User: The target is an HTH arsR-type domain-containing protein.

Target sequence: MDAYKEVDGAEPSPEYVSLAAEVLGLLSDPTRIRIVLALRQADELPVNALAEIVGKKPSGVSQHLARLRMARMVTTRHEGTSVLYRLTDEHAVTLVIEAIKQAEHAIANGQIPPHHHAPQQQ

Starting binder sequence: RREELLDLLERAAGASSPVYERMIEIALEIKEDASPAEADVLEDLMTILSGYAAQPEQDVDVEEVAEILADPRARWEAVLAQ

A model of the two together, with the target as the first chain:
């Protein structure tokens, strides 16, 4: 079933809003963020190389990779019994980079403007 | 081969790296003529098993293996039943 991938001013269906929340939830883990960045930089990596880069056991990294694969954020290629991982497309990296930029801006500015109460302005 | 993989999954806790690698080999053989539903489960299994195959045997946590493989094993069993 094709999913509409572009919002052109109309509100997306509730199904796509829920799916977007799941995507963002998957990227809310620091180890998964580091996996995405490592795959962007190196293009394709096996689990033991990823484990070294992120400082985790291969079994823990493979569990993260399984979640990313289920969400279609990574794809696999096989060389014998070795599994090699790469990013499906640019979307995961784009989301991660924007999150990092947001965090950098928040730290650099330090504060919510003092003439407003807390940022819970809906 | 499908039933052989299920039997191995039931004994995967406490298995060694060569057993995890054999399970991946079997999964790859099945995938050559697998349905899309089977292929999806097989890729998930191979992803998880490759992590355990890649670490020293003494570092493998038997209870963790049992817990992590429970869902993929149940999914494999369910796919075989259809």

Reply: All structures and outcomes here are computed predictions, with no binding measurements behind them.

User: Up, down, or flat: binding after changing the binder's glutamate 25 to leucine and methionine 46 to serine?

Reply: Down, in the prediction, so the starting design remains the current lead. Leu25 rests on the target's Thr81 as Glu25 does, but Ser46 only grazes target His78 and Val83, whereas Met46 packs against His78. That lost packing may outweigh the contacts gained elsewhere, though neither substitution is tested alone.

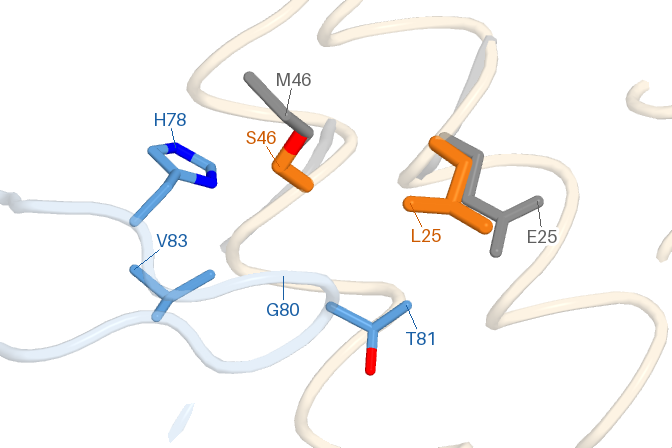
Glutamate 25 to leucine and methionine 46 to serine, with old side chains gray, new ones orange, and target His78, Thr81 and Val83 blue. Each close-up shows one of several predicted models, with close polar atoms joined by dashes; the text counts only contacts that most of the models share.

User: Does leucine 28 to alanine favour binding or disfavour it?

Reply: It strongly disfavours predicted binding, so Leu28 stays. This helix 2 leucine lies against the target's His78, while alanine makes no lasting contact. Covering that ring seems to take a larger nonpolar side chain.

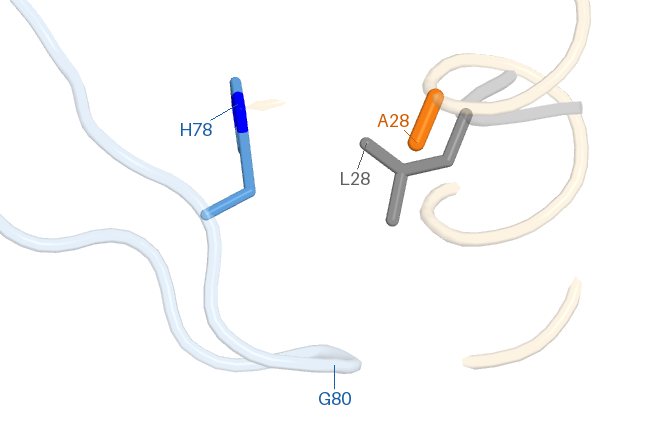
Leucine 28 to alanine, beside target His78 and Gly80.

User: Does serine 50 to aspartate sacrifice binding strength?

Reply: No, predicted strength improves, and this becomes the current lead. Ser50 in helix 3 only brushes the target's Val47, Val83 and Tyr85. Aspartate packs against them and hydrogen bonds to Tyr85, whose hydroxyl suits a carboxylate. That probably outweighs the loss of a backbone hydrogen bond between binder Asp40 and target Arg69.

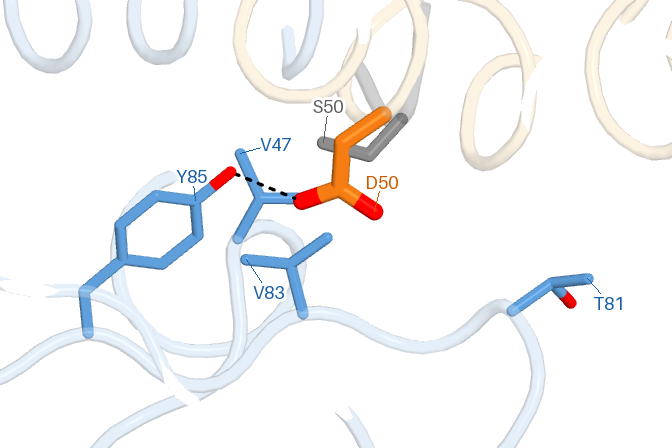
Serine 50 to aspartate, with target Val47, Val83 and Tyr85.

User: Any binding benefit from aspartate 61 to glutamate?

Reply: No benefit and no harm are predicted. Neither side chain makes steady contact with the target from this loop. Binder Asp40 regains its backbone hydrogen bond with target Arg69, but the current lead keeps Asp61.

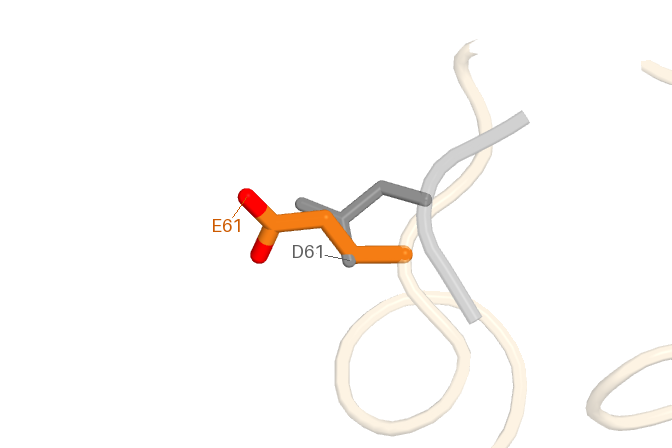
Aspartate 61 to glutamate, with no target residue near enough to draw.

User: Before I put alanine 54 to histidine on the order sheet, does it hurt binding?

Reply: No, it is modelled as essentially neutral, and Ala54 stays. At the end of helix 3, alanine touches the target's Pro58, while histidine meets target Val47 and Asn48 instead. It looks like an even trade.

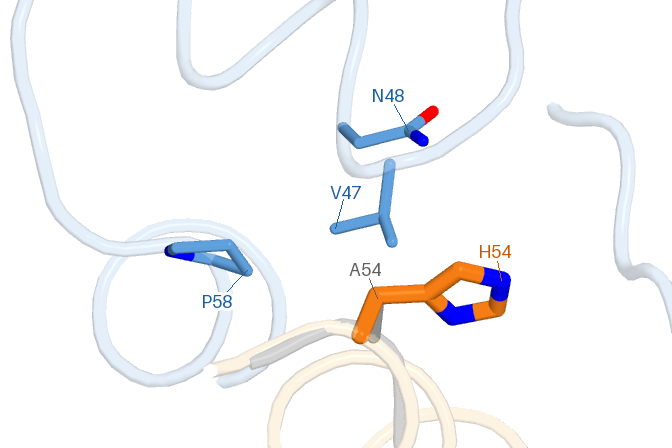
Alanine 54 to histidine, near target Val47, Asn48 and Pro58.

User: I'm thinking about threonine 47 to glutamine for the binder. Worth it?

Reply: Probably not; binding is predicted to fall, so the substitution is dropped. Thr47 in helix 3 sits against the target's Leu65, Ala66 and Tyr85. Glutamine adds hydrogen bonds to target Arg69, Tyr85 and the Leu65 backbone. However, binder Asp50 loses its bond to Tyr85 and its packing with target Val47, and binder Ile48 loses a backbone hydrogen bond with target Ser62. The new bonds apparently fail to repay those losses.

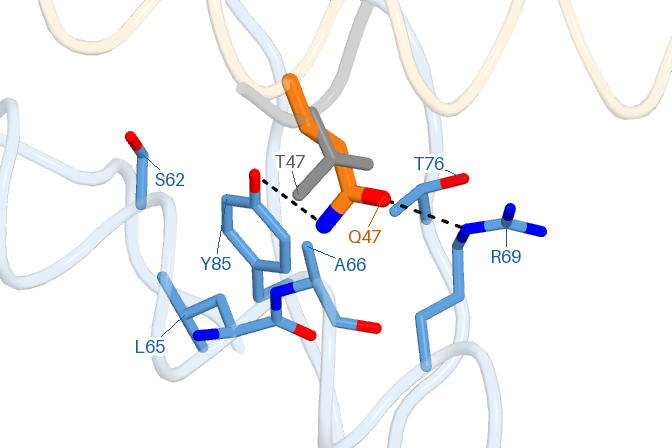
Threonine 47 to glutamine, among target Leu65, Ala66, Arg69 and Tyr85.

User: Is binding up, down, or flat after glutamine 55 to tyrosine?

Reply: Predicted binding is down, so Gln55 stays. From the loop after helix 3, it contacts the target's Lys57 and Pro58 and hydrogen bonds to both the backbone and side chain of Ser59. Tyrosine keeps only the Pro58 contact, which suggests that the amide's bonds matter.

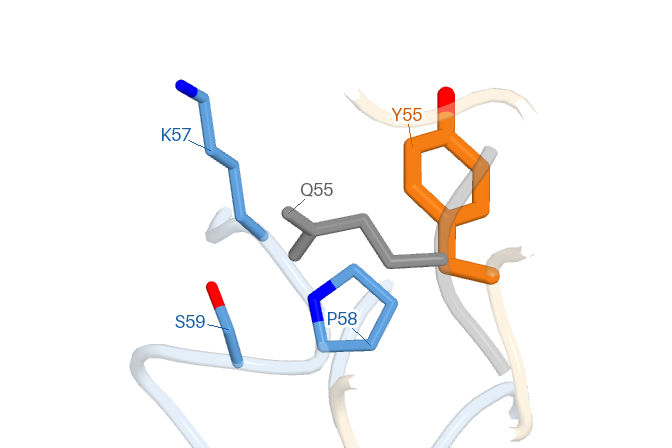
Glutamine 55 to tyrosine, alongside target Lys57, Pro58 and Ser59.

User: Does aspartate 44 to isoleucine favour binding or disfavour it?

Reply: Neither, it seems from the prediction, and the current lead is unchanged. This helix 3 position swaps a salt bridge with the target's Arg69 for packing against Met70. Binder Asp40 also loses its bridge to Arg69, while binder Ile48 gains contact with target Ala66. Nonpolar packing may offset the lost charge pairing.

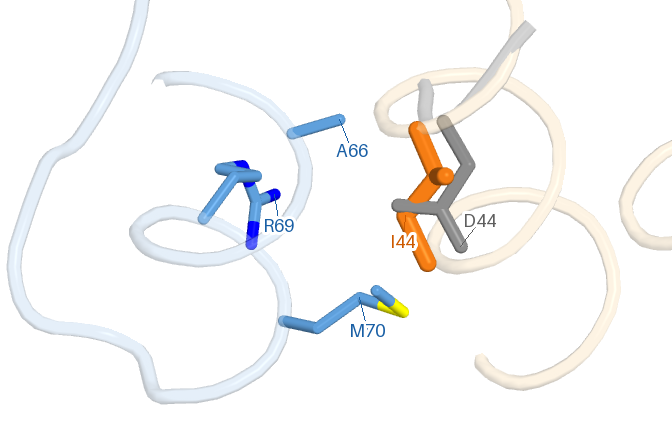
Aspartate 44 to isoleucine, with target Ala66, Arg69 and Met70.

User: Does glycine 51 to histidine sacrifice binding strength?

Reply: Yes, a great deal of predicted strength, so Gly51 stays. This helix 3 glycine lightly touches the target's Val47, Pro58, Ser59 and Ser62. With histidine, the binder cannot be placed reliably on the target. The ring probably has no room, though there are no trustworthy new contacts to confirm that.

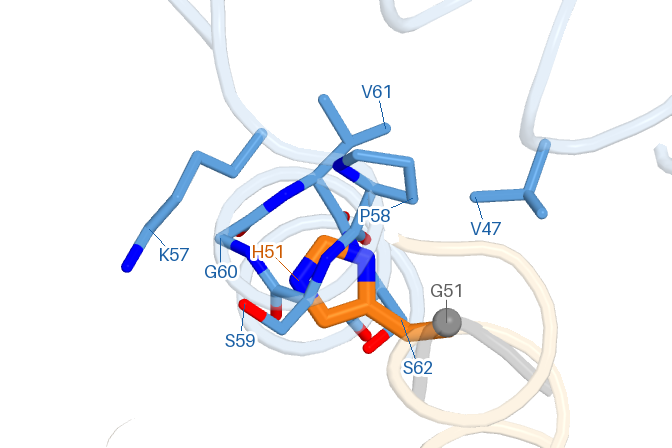
Glycine 51 to histidine, laid onto the earlier design's pose, near target Val47, Pro58, Ser59 and Ser62.

User: Any binding benefit from tyrosine 52 to serine together with isoleucine 68 to asparagine?

Reply: No predicted benefit or harm, and neither is kept. Ser52 in helix 3 gives up tyrosine's contact with the target's Ser59. Asn68 in helix 4 touches target Gln63 as isoleucine does, and adds a hydrogen bond to it. Nearby contacts also rearrange, so this step could conceal opposing effects.

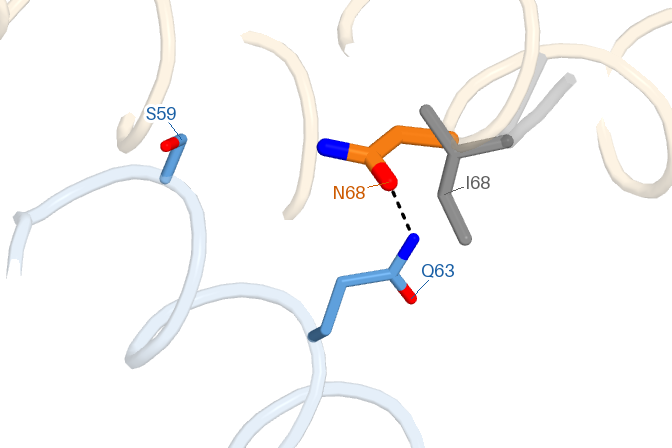
Isoleucine 68 to asparagine, with target Ser59 and Gln63.

User: Before I order glycine 51 to tyrosine, tell me: does it hurt binding?

Reply: Yes, predicted binding suffers badly, and glycine is retained. Its light contact around the target's Pro58 and Ser62 gives way to a complex with no dependable arrangement. As with histidine, the likely cause is bulk where the two proteins approach closely.

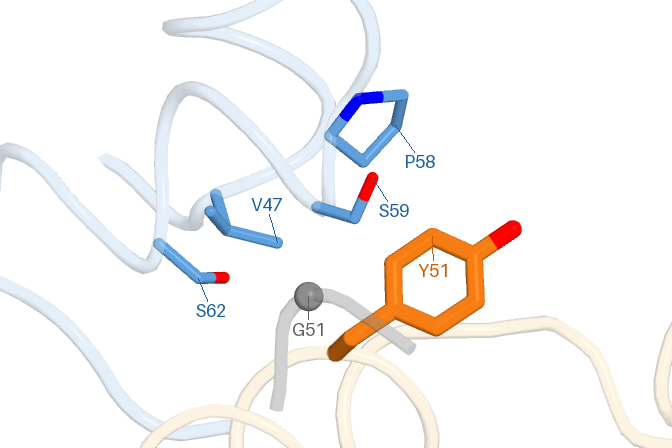
Glycine 51 to tyrosine, near target Val47, Pro58, Ser59 and Ser62.

User: I'm considering isoleucine 24 to asparagine. Worth it?

Reply: Probably not; binding is expected to weaken, so Ile24 stays. It leans on the target's Thr81 from helix 2, and asparagine holds no steady contact there. This target loop seems to prefer a nonpolar partner at that spot.

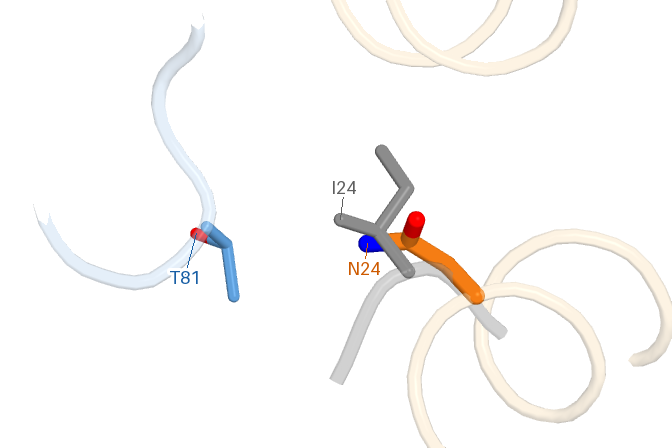
Isoleucine 24 to asparagine, beside target Thr81.

User: Up, down, or flat: binding after threonine 47 to methionine?

Reply: Flat, as modelled, so the current lead stands. Methionine keeps threonine's contacts and also reaches the target's Arg69 and Thr76. Like glutamine, though, it costs binder Ile48 and Asp50 their hydrogen bonds to target Ser62 and Tyr85. Here the extra packing may just cover the cost of a long side chain.

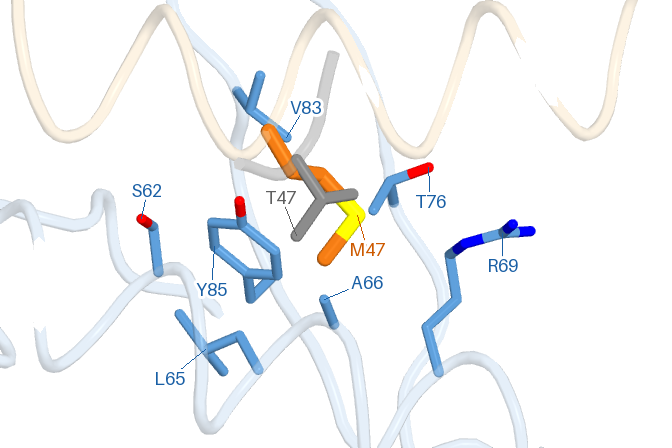
Threonine 47 to methionine, among target Leu65, Ala66, Arg69, Thr76 and Tyr85.

User: Does glutamate 21 to aspartate favour binding or disfavour it?

Reply: Neither, according to the prediction, and it is not carried forward. Both acids merely skim the target's Thr81 from helix 2, so shortening the side chain has little contact to disturb.

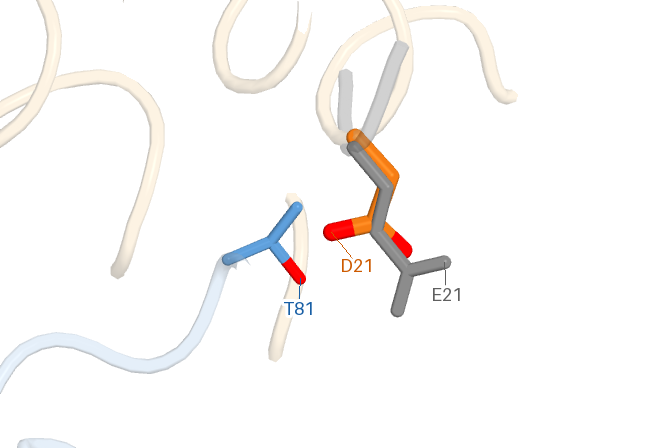
Glutamate 21 to aspartate, near target Thr81.

User: Does threonine 47 to valine sacrifice binding strength?

Reply: No, computed strength improves, and valine joins Asp50 in the current lead. It meets the same target residues, Leu65, Ala66 and Tyr85, while binder Ile48 gains contact with Ala66. Valine has nearly threonine's shape, with a methyl replacing the hydroxyl. That plausibly suits this largely nonpolar patch while sparing the neighbouring hydrogen bonds.

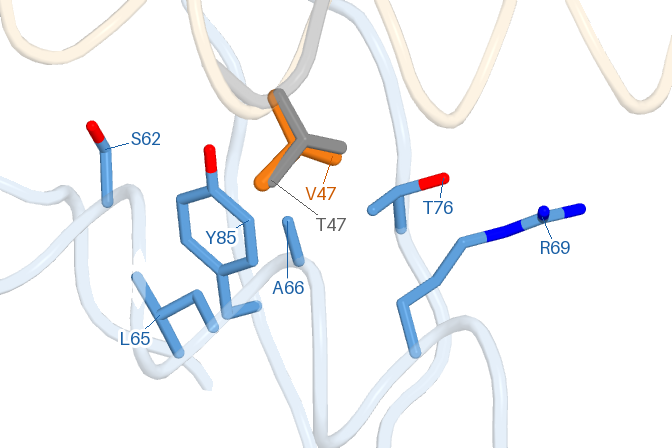
Threonine 47 to valine, with target Ser62, Leu65, Ala66 and Tyr85.

User: Any binding benefit from glutamate 21 to lysine plus aspartate 44 to asparagine?

Reply: Yes, a predicted benefit, and both enter the current lead. Going into this step, Glu21 hydrogen bonds to the target's Thr81, which Lys21 hardly touches. Asn44 keeps the contact that Asp44 by now makes with target Met70, but loses the salt bridge to Arg69. These contacts don't explain the gain, and neither substitution can be credited alone.

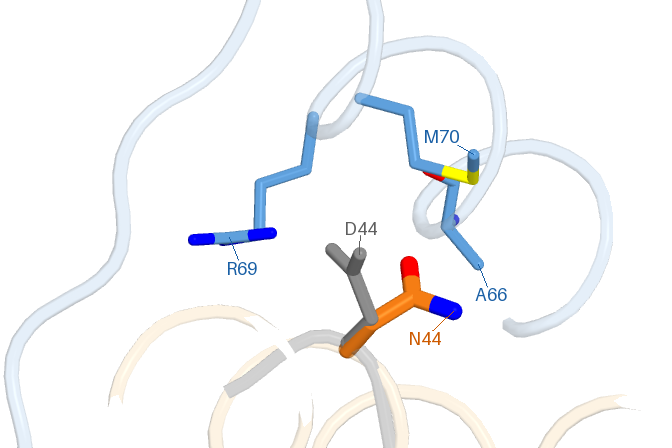
Aspartate 44 to asparagine, with target Ala66, Arg69 and Met70.

User: Before I order aspartate 61 to glutamate on this current lead, does it hurt binding?

Reply: No, it is again predicted to be essentially neutral, and Asp61 stays. Neither residue engages the target steadily. Elsewhere, binder Asn44 gains hydrogen bonds to target Arg69 and the Ala66 backbone, while binder Glu64 loses its bond to target Gln63.

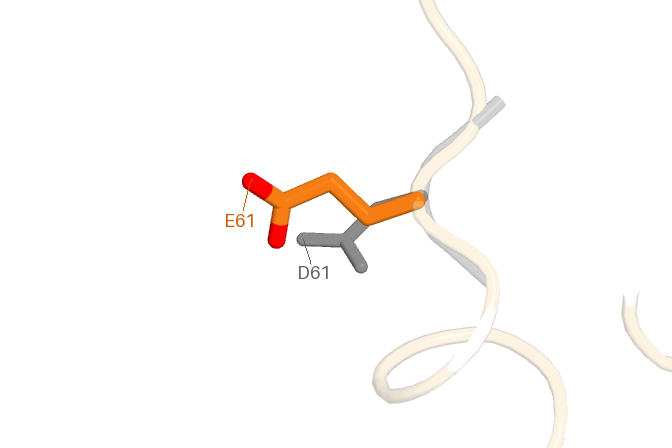
Aspartate 61 to glutamate, with no target residue within drawing range.

User: Which design is best overall?

Reply: The current lead, whose predicted binding is far better than the starting design's, with a confidently modelled interface. It carries glutamate 21 to lysine, aspartate 44 to asparagine, threonine 47 to valine and serine 50 to aspartate.

Final sequence: RREELLDLLERAAGASSPVYKRMIEIALEIKEDASPAEADVLENLMVILDGYAAQPEQDVDVEEVAEILADPRARWEAVLAQ

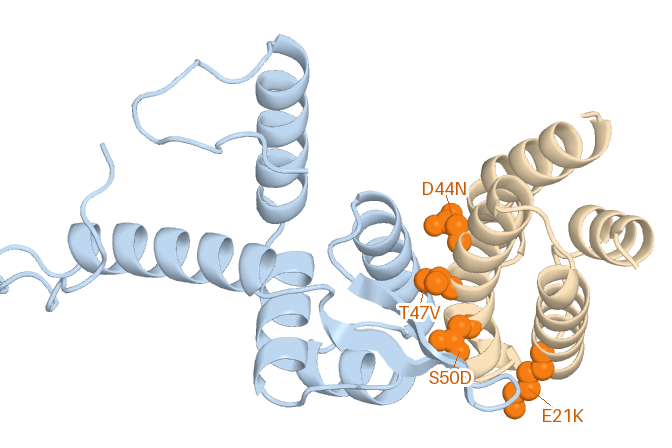
The whole final complex, with the target pale blue, the binder pale orange, and side chains that differ from the start as orange spheres.

User: What does this target want from a binder?

Reply: The predictions favour an interface centred on binder helix 3, with a compact nonpolar residue at 47 against target Leu65, Ala66 and Tyr85, aspartate at 50 to bond with Tyr85, and glycine at 51. On one flank, they favour hydrophobic Ile24 and Leu28, and possibly Met46, against target Thr81 and His78. On the other, they favour Gln55's amide bonding to target Ser59. Binder Lys21 and Asn44 are supported only as a pair. Binder Asp40 pairs with target Arg69, and binder Glu43 bonds to target Thr76 and His78, but no step tests either.

The predictions argue against bulky rings at binder positions 51 and 55, a small residue at 28, a polar one at 24, and a long polar one at 47, where new contacts come at the expense of neighbouring ones.